Client: The target is the guanylate cyclase domain of adenylate cyclase from Lachancea kluyveri.

Target sequence: AIVFTDIKNSTFLWELFPDAMRAAIKTHNDIMRRQLRIYGGYEVKTEGDAFMVAFPTPTSALVWCLSVQLKLLEAEWPEEITSIQDGCLITDNSGTKVYLGLSVRMGVHWGCPVPEIDLVTQRMDYLGPVVNKAARVS

Starting minibinder: QNSDGIEVFWEGDYLTLRLKPDKVSVFAENGYAIIRDRYYKVVLSPYGAKVYNARDELILSIAKPSDKMKVYEDKDGNIIIKLYKKPSQ

Predicted complex (target, then binder):
Amino acid sequence: AIVFTDIKNSTFLWELFPDAMRAAIKTHNDIMRRQLRIYGGYEVKTEGDAFMVAFPTPTSALVWCLSVQLKLLEAEWPEEITSIQDGCLITDNSGTKVYLGLSVRMGVHWGCPVPEIDLVTQRMDYLGPVVNKAARVS
Amino acid sequence: QNSDGIEVFWEGDYLTLRLKPDKVSVFAENGYAIIRDRYYKVVLSPYGAKVYNARDELILSIAKPSDKMKVYEDKDGNIIIKLYKKPSQ
């Protein structure tokens, strides 16, 4: 399974609060990568705030997505970001927290990436047609 | 015929969701995941689930009573999610 992620309105936030975004991006990246290690994901590529990650099973990809979304809710964000509409606390109709800080969009594709032979390192590279399809969703 | 990739059913005391990976799409944002096939939309969070029909009408809403959602894979490669354990009566 392949997951593509990005931060909603990141260009706007960078223009308004460059120092706060620098801190927020570090928090975001730390969460993404820590949860990758926990759920057995592989970071295929990262460009700025956009991650492309791969998982050996569809289940691990789904759980990673949900875990990252929860960890983003629990994280501390710069006041500049939480004080505007794009980063402020949102609760659902039952009063449960569902959003705070950076809004990370995630698109999941269930195909099996074509492994590239990199067996000298004992790791499979996630490249090929599934990668291209996953890029279209996000 | 009206649900290809999403099945909702009771398994013992558990309301259970079965997802066929090649038949559903998943998008996550704002603390939740949206899982769709042709006929249904499931919105998952750590705290509960909502199921909508193709006209975006809510047809099922549950809150998990106590625990993290339990997610695993069955022998056919489907995603199994135990959404809710019915309380003892």
């Amino acid at each position: 399974a392949i997951v593509f992620t990005d931060i909603k309105n990141s260009t706007f936030l960078w223009e308004l609060f460059p120092d706060a975004m620098r801190a927020a991006i570090k928090t975001h990246n730390d969460i993404m990568r820590r949860q990758l290690r926990i759920y057995g994901g592989y970071e295929v590529k990262t460009e700025g705030d956009a991650f492309m990650v791969a998982f050996p099973t569809p289940t691990s990809a789904l759980v990673w997505c949900l875990s990252v979304q929860l960890k983003l809710l629990e994280a501390e964000w710069p006041e500049e970001i939480t004080s505007i509409q794009d980063g402020c606390l949102i609760t659902d109709n039952s009063g449960t927290k569902v959003y705070l800080g950076l809004s990370v969009r995630m698109g999941v594709h269930w195909g099996c990436p074509v492994p590239e032979i990199d067996l000298v390192t004992q790791r499979m590279d996630y490249l090929g047609p599934v990668v291209n399809k996953a890029a279209r969703v996000s | 015929q009206n649900s290809d990739g999403i099945e909702v059913f009771w398994e013992g005391d558990y309301l259970t969701l079965r997802l066929k990976p090649d038949k559903v799409s998943v998008f996550a944002e704002n603390g939740y995941a949206i899982i769709r096939d042709r006929y249904y939309k499931v919105v998952l969070s750590p705290y509960g689930a909502k199921v909508y029909n193709a006209r975006d009408e809510l047809i099922l809403s549950i809150a998990k009573p106590s625990d993290k959602m339990k997610v695993y894979e069955d022998k056919d490669g489907n995603i199994i999610i135990k959404l809710y354990k019915k309380p003892s009566q």

Consultant: All structures here, and all verdicts on whether a change helps, harms or maintains binding, are computed rather than measured.

Client: What does p.Asp22Glu + p.Val24Ile do for the binder?

Consultant: It outperforms the start in silico and becomes the current lead. Like valine, the binder's Ile24 in strand 3 rests against target Trp110 and hydrogen-bonds to it through the backbone. Loop position 22 makes no lasting target contact either way. The larger isoleucine may cover the aromatic ring better, but neither change is tested alone.

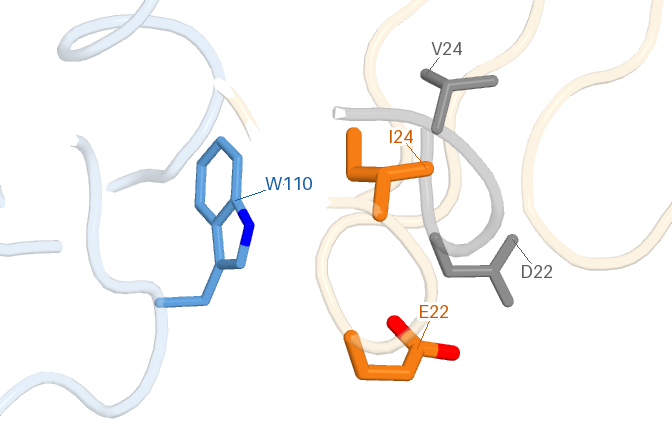
Close-up of p.Asp22Glu + p.Val24Ile with target Trp110, showing old side chains in gray, new ones in orange and target residues in blue. Only one of the repeated predictions is pictured each time, with dashes for its possible hydrogen bonds; the text goes by what most predictions agree on, which may be fewer bonds.

Client: And p.Glu29Tyr + p.Met69Val?

Consultant: That ties in silico, so the current lead stays. Binder Glu29 forms a salt bridge with target Lys8 and a hydrogen bond with Ser103; tyrosine loses both, keeping only the contact with Arg105. Binder position 69 lies outside the interface. The pose shifts, moving binder Phe27 from target Arg105 and Met106 to Gly107 and Val137, which may compensate.

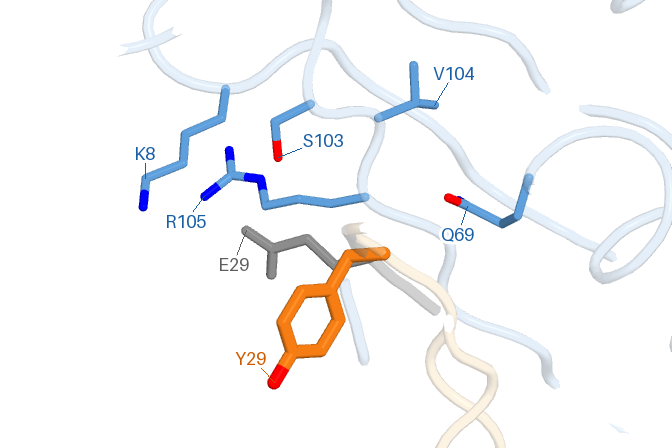
The change p.Glu29Tyr with target Lys8, Ser103 and Arg105.

Client: How about p.Ile24Ala?

Consultant: It underperforms in silico and is dropped. The binder can no longer be placed reliably, so its new contacts are unknown. Alanine's methyl group is probably too small to cover target Trp110 as valine and isoleucine do.

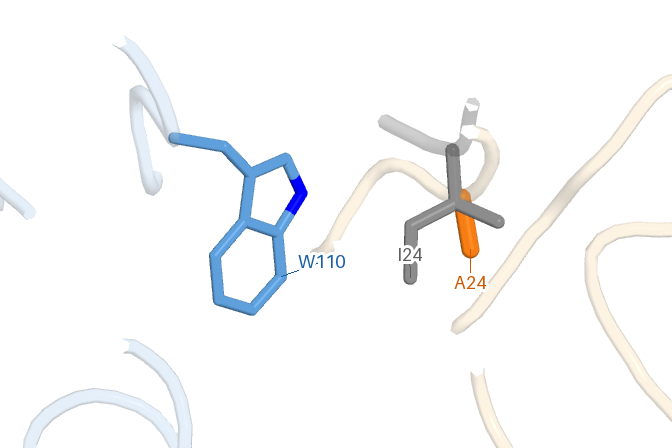
The change p.Ile24Ala with target Trp110.

Client: What happens with p.Asn30Val?

Consultant: This design underperforms the current lead in silico, and its pose is uncertain. The binder's loop residue Asn30 touches target Tyr99 and hydrogen-bonds to Ser103 and, through the backbone, Gln69. Valine has no polar side chain, and its branching may suit this loop poorly.

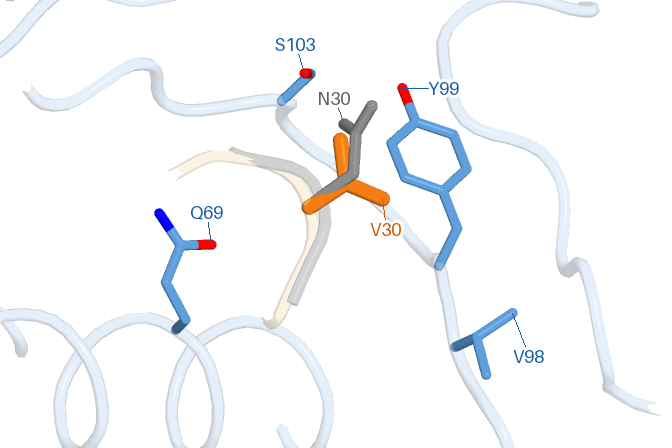
The change p.Asn30Val with target Gln69, Tyr99 and Ser103.

Client: And p.Ala28Lys + p.Asn30Glu?

Consultant: The pair draws level in silico and is not kept. Binder Ala28 pairs backbone to backbone with target Met106, while binder Asn30 engages Gln69, Tyr99 and Ser103. Neither charged replacement holds a target contact, and the binder adopts a different pose, so the tie does not show that the original interface tolerates them.

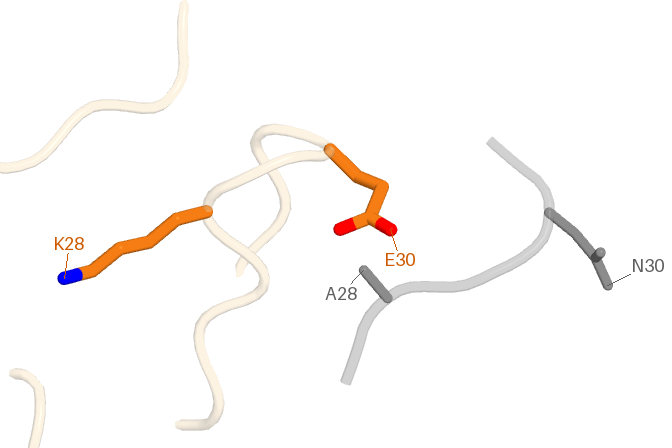
The changes p.Ala28Lys + p.Asn30Glu, with the old binder overlaid on the new pose.

Client: What about p.Lys70Glu + p.Glu73Lys?

Consultant: It underperforms by a wide margin in silico and is discarded. Both changes reverse charges in binder strand 8, where Lys70 is off the interface and Glu73 lies against target Thr57 and Thr59. No dependable pose emerges. Losing the acid beside those hydroxyls is a plausible cause, though either change could contribute.

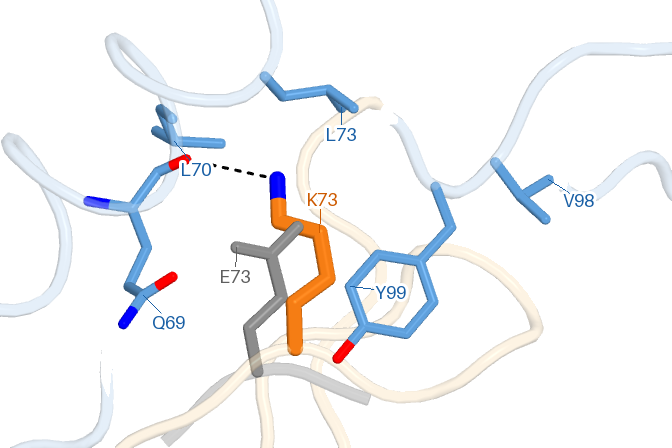
The change p.Glu73Lys, with the old binder overlaid on the new pose and target Gln69, Leu70, Leu73, Val98 and Tyr99 drawn.

Client: How does p.Ile24Leu + p.Ile79Arg fare?

Consultant: In silico it greatly underperforms the current lead, with no trustworthy placement. Binder Ile79, in strand 9, nestles among target Pro58, Thr59, Leu62 and Trp110, a largely nonpolar patch that probably resists a charged arginine. Leucine at binder position 24 may also fit Trp110 less well; the effects cannot be separated.

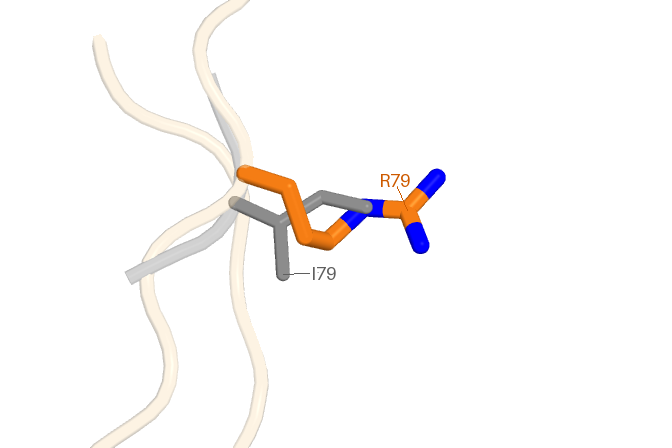
The change p.Ile79Arg, with the old binder overlaid on the new pose.

Client: And p.Val71Ile + p.Glu73Asp?

Consultant: This pair outperforms in silico and is carried forward as the current lead. In binder strand 8, Ile71 keeps valine's contact with target Val63 and also reaches Thr59. Where binder Glu73 merely leans on Thr57 and Thr59, aspartate hydrogen-bonds to both, and to the Thr59 backbone. The shorter acid seems better placed, although the credit may be shared. The pose also shifts: binder Gly31 gains a backbone bond with target Val98, and binder Ile79 leaves Thr59.

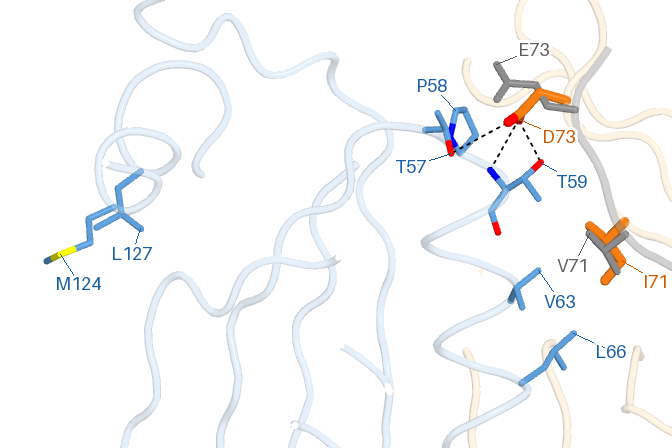
The changes p.Val71Ile + p.Glu73Asp with target Thr57, Thr59 and Val63.

Client: What does p.Gly31His do?

Consultant: It matches the current lead in silico without replacing it. The binder's loop still hydrogen-bonds to target Gln69 and Val98, and histidine adds packing against Gln69, Leu73 and Tyr99. As the pose shifts, however, binder Glu29 and Asn30 lose hydrogen bonds to target Ser103 and Gln69 respectively, perhaps cancelling the gain.

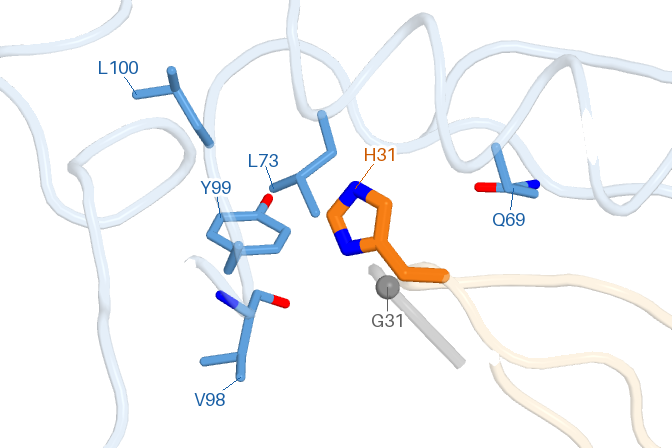
The change p.Gly31His with target Gln69, Leu73, Val98 and Tyr99.

Client: And p.Gly31His + p.Asp73Tyr?

Consultant: That design underperforms severely in silico and is set aside, its pose unresolved. Since the histidine alone is neutral, suspicion falls on binder Tyr73. A bulky ring is unlikely to reproduce aspartate's short-range hydrogen bonds to target Thr57 and Thr59.

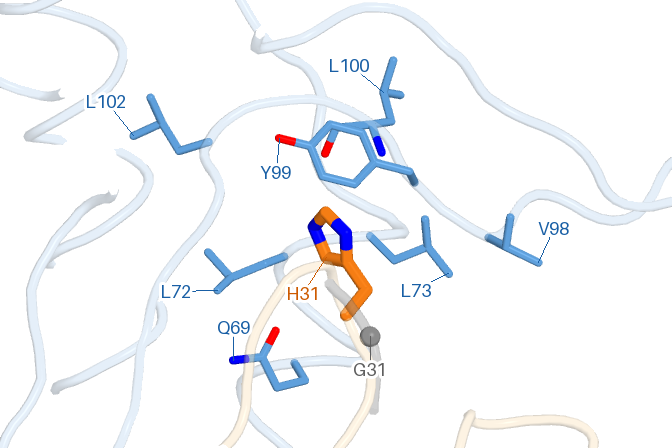
The change p.Gly31His with target Gln69, Leu72, Leu73, Val98 and Tyr99.

Client: What about p.Tyr84Lys?

Consultant: It outperforms in silico, so Lys84 joins the current lead. Neither residue at this position in binder strand 9 consistently touches the target. The pose shifts, and binder Gly31 and Tyr72 lose backbone hydrogen bonds to target Val98 and Thr59 respectively. The contacts do not explain the improvement.

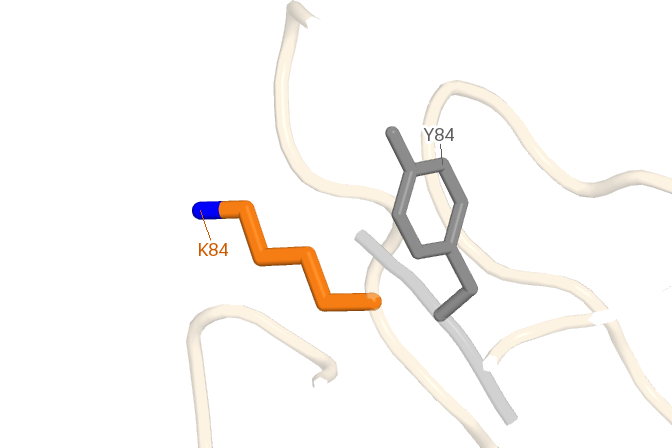
Close-up of p.Tyr84Lys.

Client: How does p.Lys50Arg + p.Asp67Glu compare?

Consultant: It is on a par in silico, and the current lead stands. Both changes preserve charge away from the interface, in binder strand 6 and a loop. Binder Tyr72 regains its backbone bond to target Thr59, with no evident benefit.

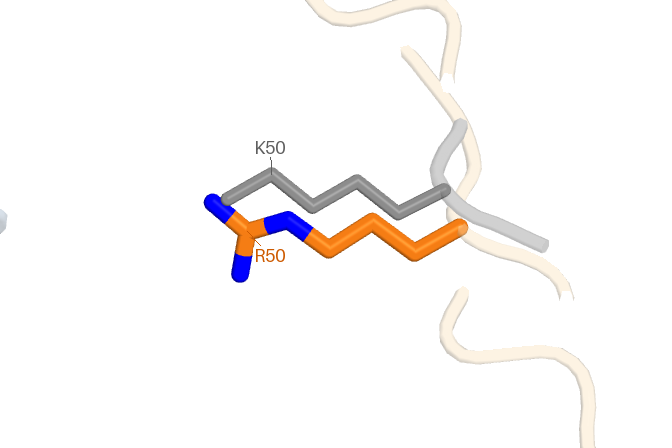
Close-up of p.Lys50Arg.

Client: And p.Tyr40His + p.Lys50Arg?

Consultant: The result in silico is a tie, and neither is kept. Binder loop position 40, like position 50, has no persistent target contact before or after. Elsewhere, binder Tyr47 meets target Thr96 and binder Tyr72 bonds to Thr59, apparently to little effect.

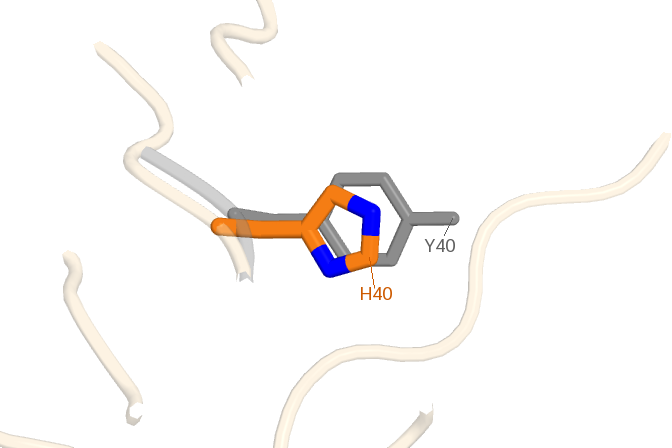
Close-up of p.Tyr40His.

Client: What happens with p.Ala28Leu?

Consultant: It holds even in silico and is not adopted. Binder Leu28 preserves the backbone pairing and packing with target Met106 and extends to Cys65 and Leu66. But binder Leu44 loses its contact with Leu66, and binder Asn30 and Asp73 give up backbone-involving bonds to Gln69 and Thr59. The added bulk appears to trade some contacts for others.

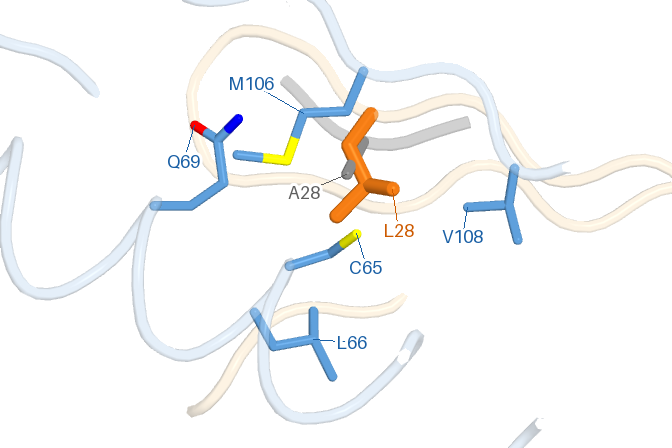
The change p.Ala28Leu with target Cys65, Leu66 and Met106.

Client: How about p.Lys50Arg + p.Ser61Glu?

Consultant: In silico it performs much like the current lead, which remains. Binder Arg50 now grazes target Asn93, while position 61 in binder strand 7 stays off the interface. New hydrogen bonds elsewhere, including binder Tyr32 to target Asp92, come with the loss of binder Pro46's contact with target Leu70.

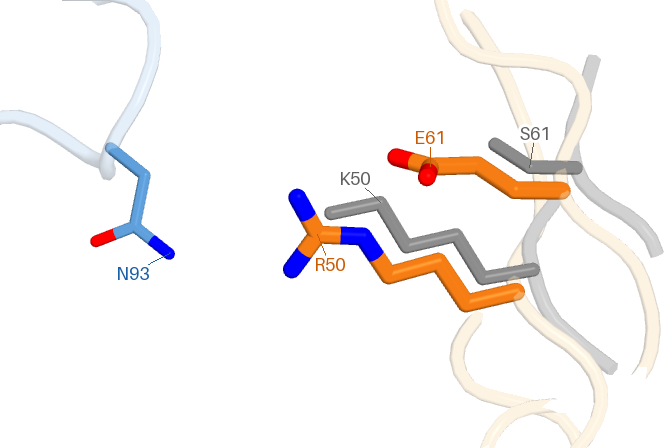
The changes p.Lys50Arg + p.Ser61Glu with target Asn93.

Client: And p.Ile34Val?

Consultant: It is neutral in silico and is left out. Neither side chain, in binder strand 4, engages the target. Binder Gly31 recovers its bond with target Val98, while binder Lys68 comes against target Arg136, where like charges may offset any gain.

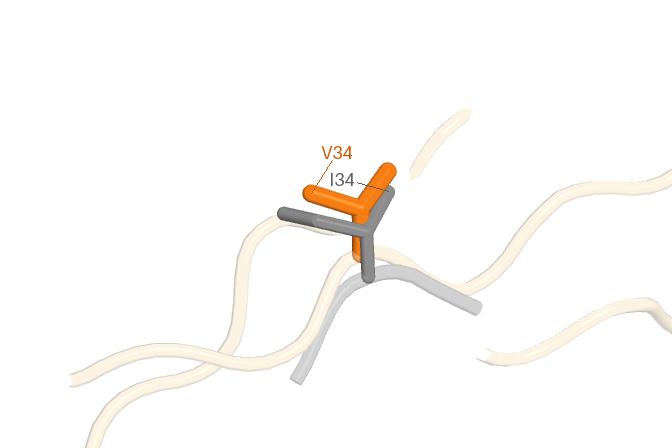
Close-up of p.Ile34Val.

Client: What does p.Phe27Ile + p.Asp73Lys do?

Consultant: It underperforms heavily in silico and is rejected. Binder Phe27 lies across target Arg105 and Met106, whereas isoleucine only brushes Met106. Binder Lys73 touches target Thr59 and Leu127 but lacks aspartate's hydrogen bonds to Thr59. Either loss could matter, though every design that removes the acid at binder position 73 fares far worse.

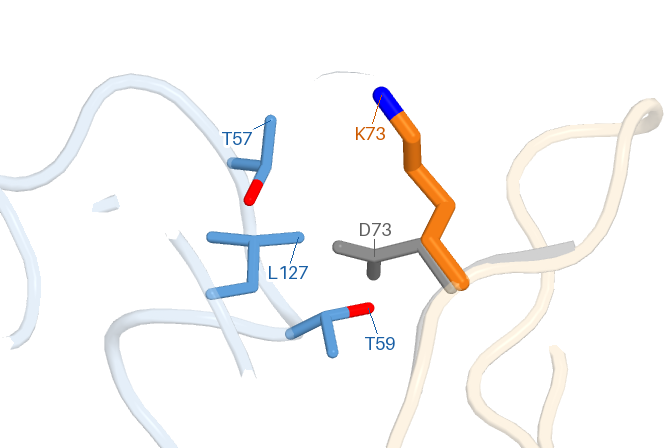
The change p.Asp73Lys, with the old binder overlaid on the new pose and target Thr57, Thr59 and Leu127 drawn.

Client: And p.Pro21Met + p.Val26Met?

Consultant: This design underperforms in silico, leaving the current lead in place. Binder Met21 keeps proline's loop contacts with target Pro58 and Trp110. Binder Met26 keeps valine's contacts with Val108 and Trp110 and adds Leu62. Yet binder Ile24 comes away from Trp110, and binder Phe27 from Arg105. The longer, flexible side chains may unsettle strand 3, though neither can be singled out.

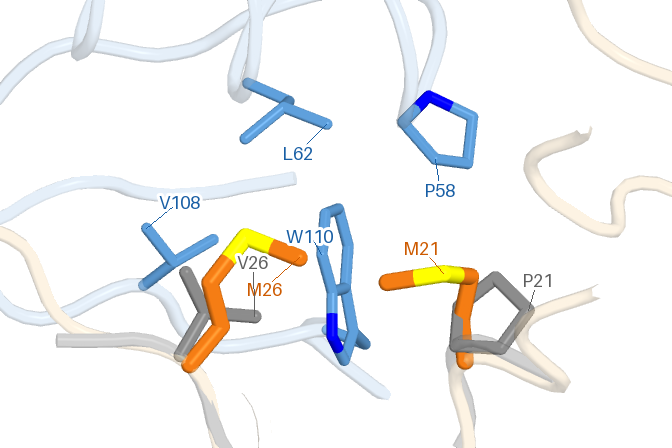
The changes p.Pro21Met + p.Val26Met with target Pro58, Leu62, Val108 and Trp110.

Client: Which design is best overall?

Consultant: The one carrying p.Asp22Glu + p.Val24Ile + p.Val71Ile + p.Glu73Asp + p.Tyr84Lys. It far outperforms the start in silico, and its interface is predicted with moderate confidence.

Its sequence: QNSDGIEVFWEGDYLTLRLKPEKISVFAENGYAIIRDRYYKVVLSPYGAKVYNARDELILSIAKPSDKMKIYDDKDGNIIIKLKKKPSQ

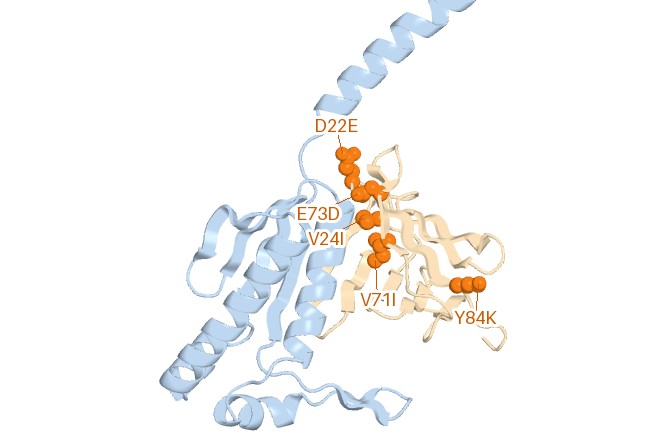
The whole final complex, with the target pale blue, the binder pale orange and side chains that differ from the start as orange spheres.

Client: So what does this target want from a binder?

Consultant: The predictions favor a binder strand paired with the target's, Val26 with target Val108 and Ala28 with target Met106. Along it, they favor a branched hydrophobic residue such as Ile24 against target Trp110, and probably an aromatic Phe27 over Arg105 and Met106. In the binder's next loop, polar Asn30 suits target Gln69 and Ser103.

Against the target helix, they favor nonpolar binder side chains, with Ile71 at target Thr59 and Val63 and Ile79 at Pro58 and Leu62, plus a short acid, binder Asp73, to hydrogen-bond with Thr59.

They argue against alanine at binder position 24 and valine at 30 and, from combined changes only, against lysine or tyrosine at 73, arginine at 79 and methionines at 21 and 26. Extra bulk at 28 or 31 adds local contacts without improving predicted binding.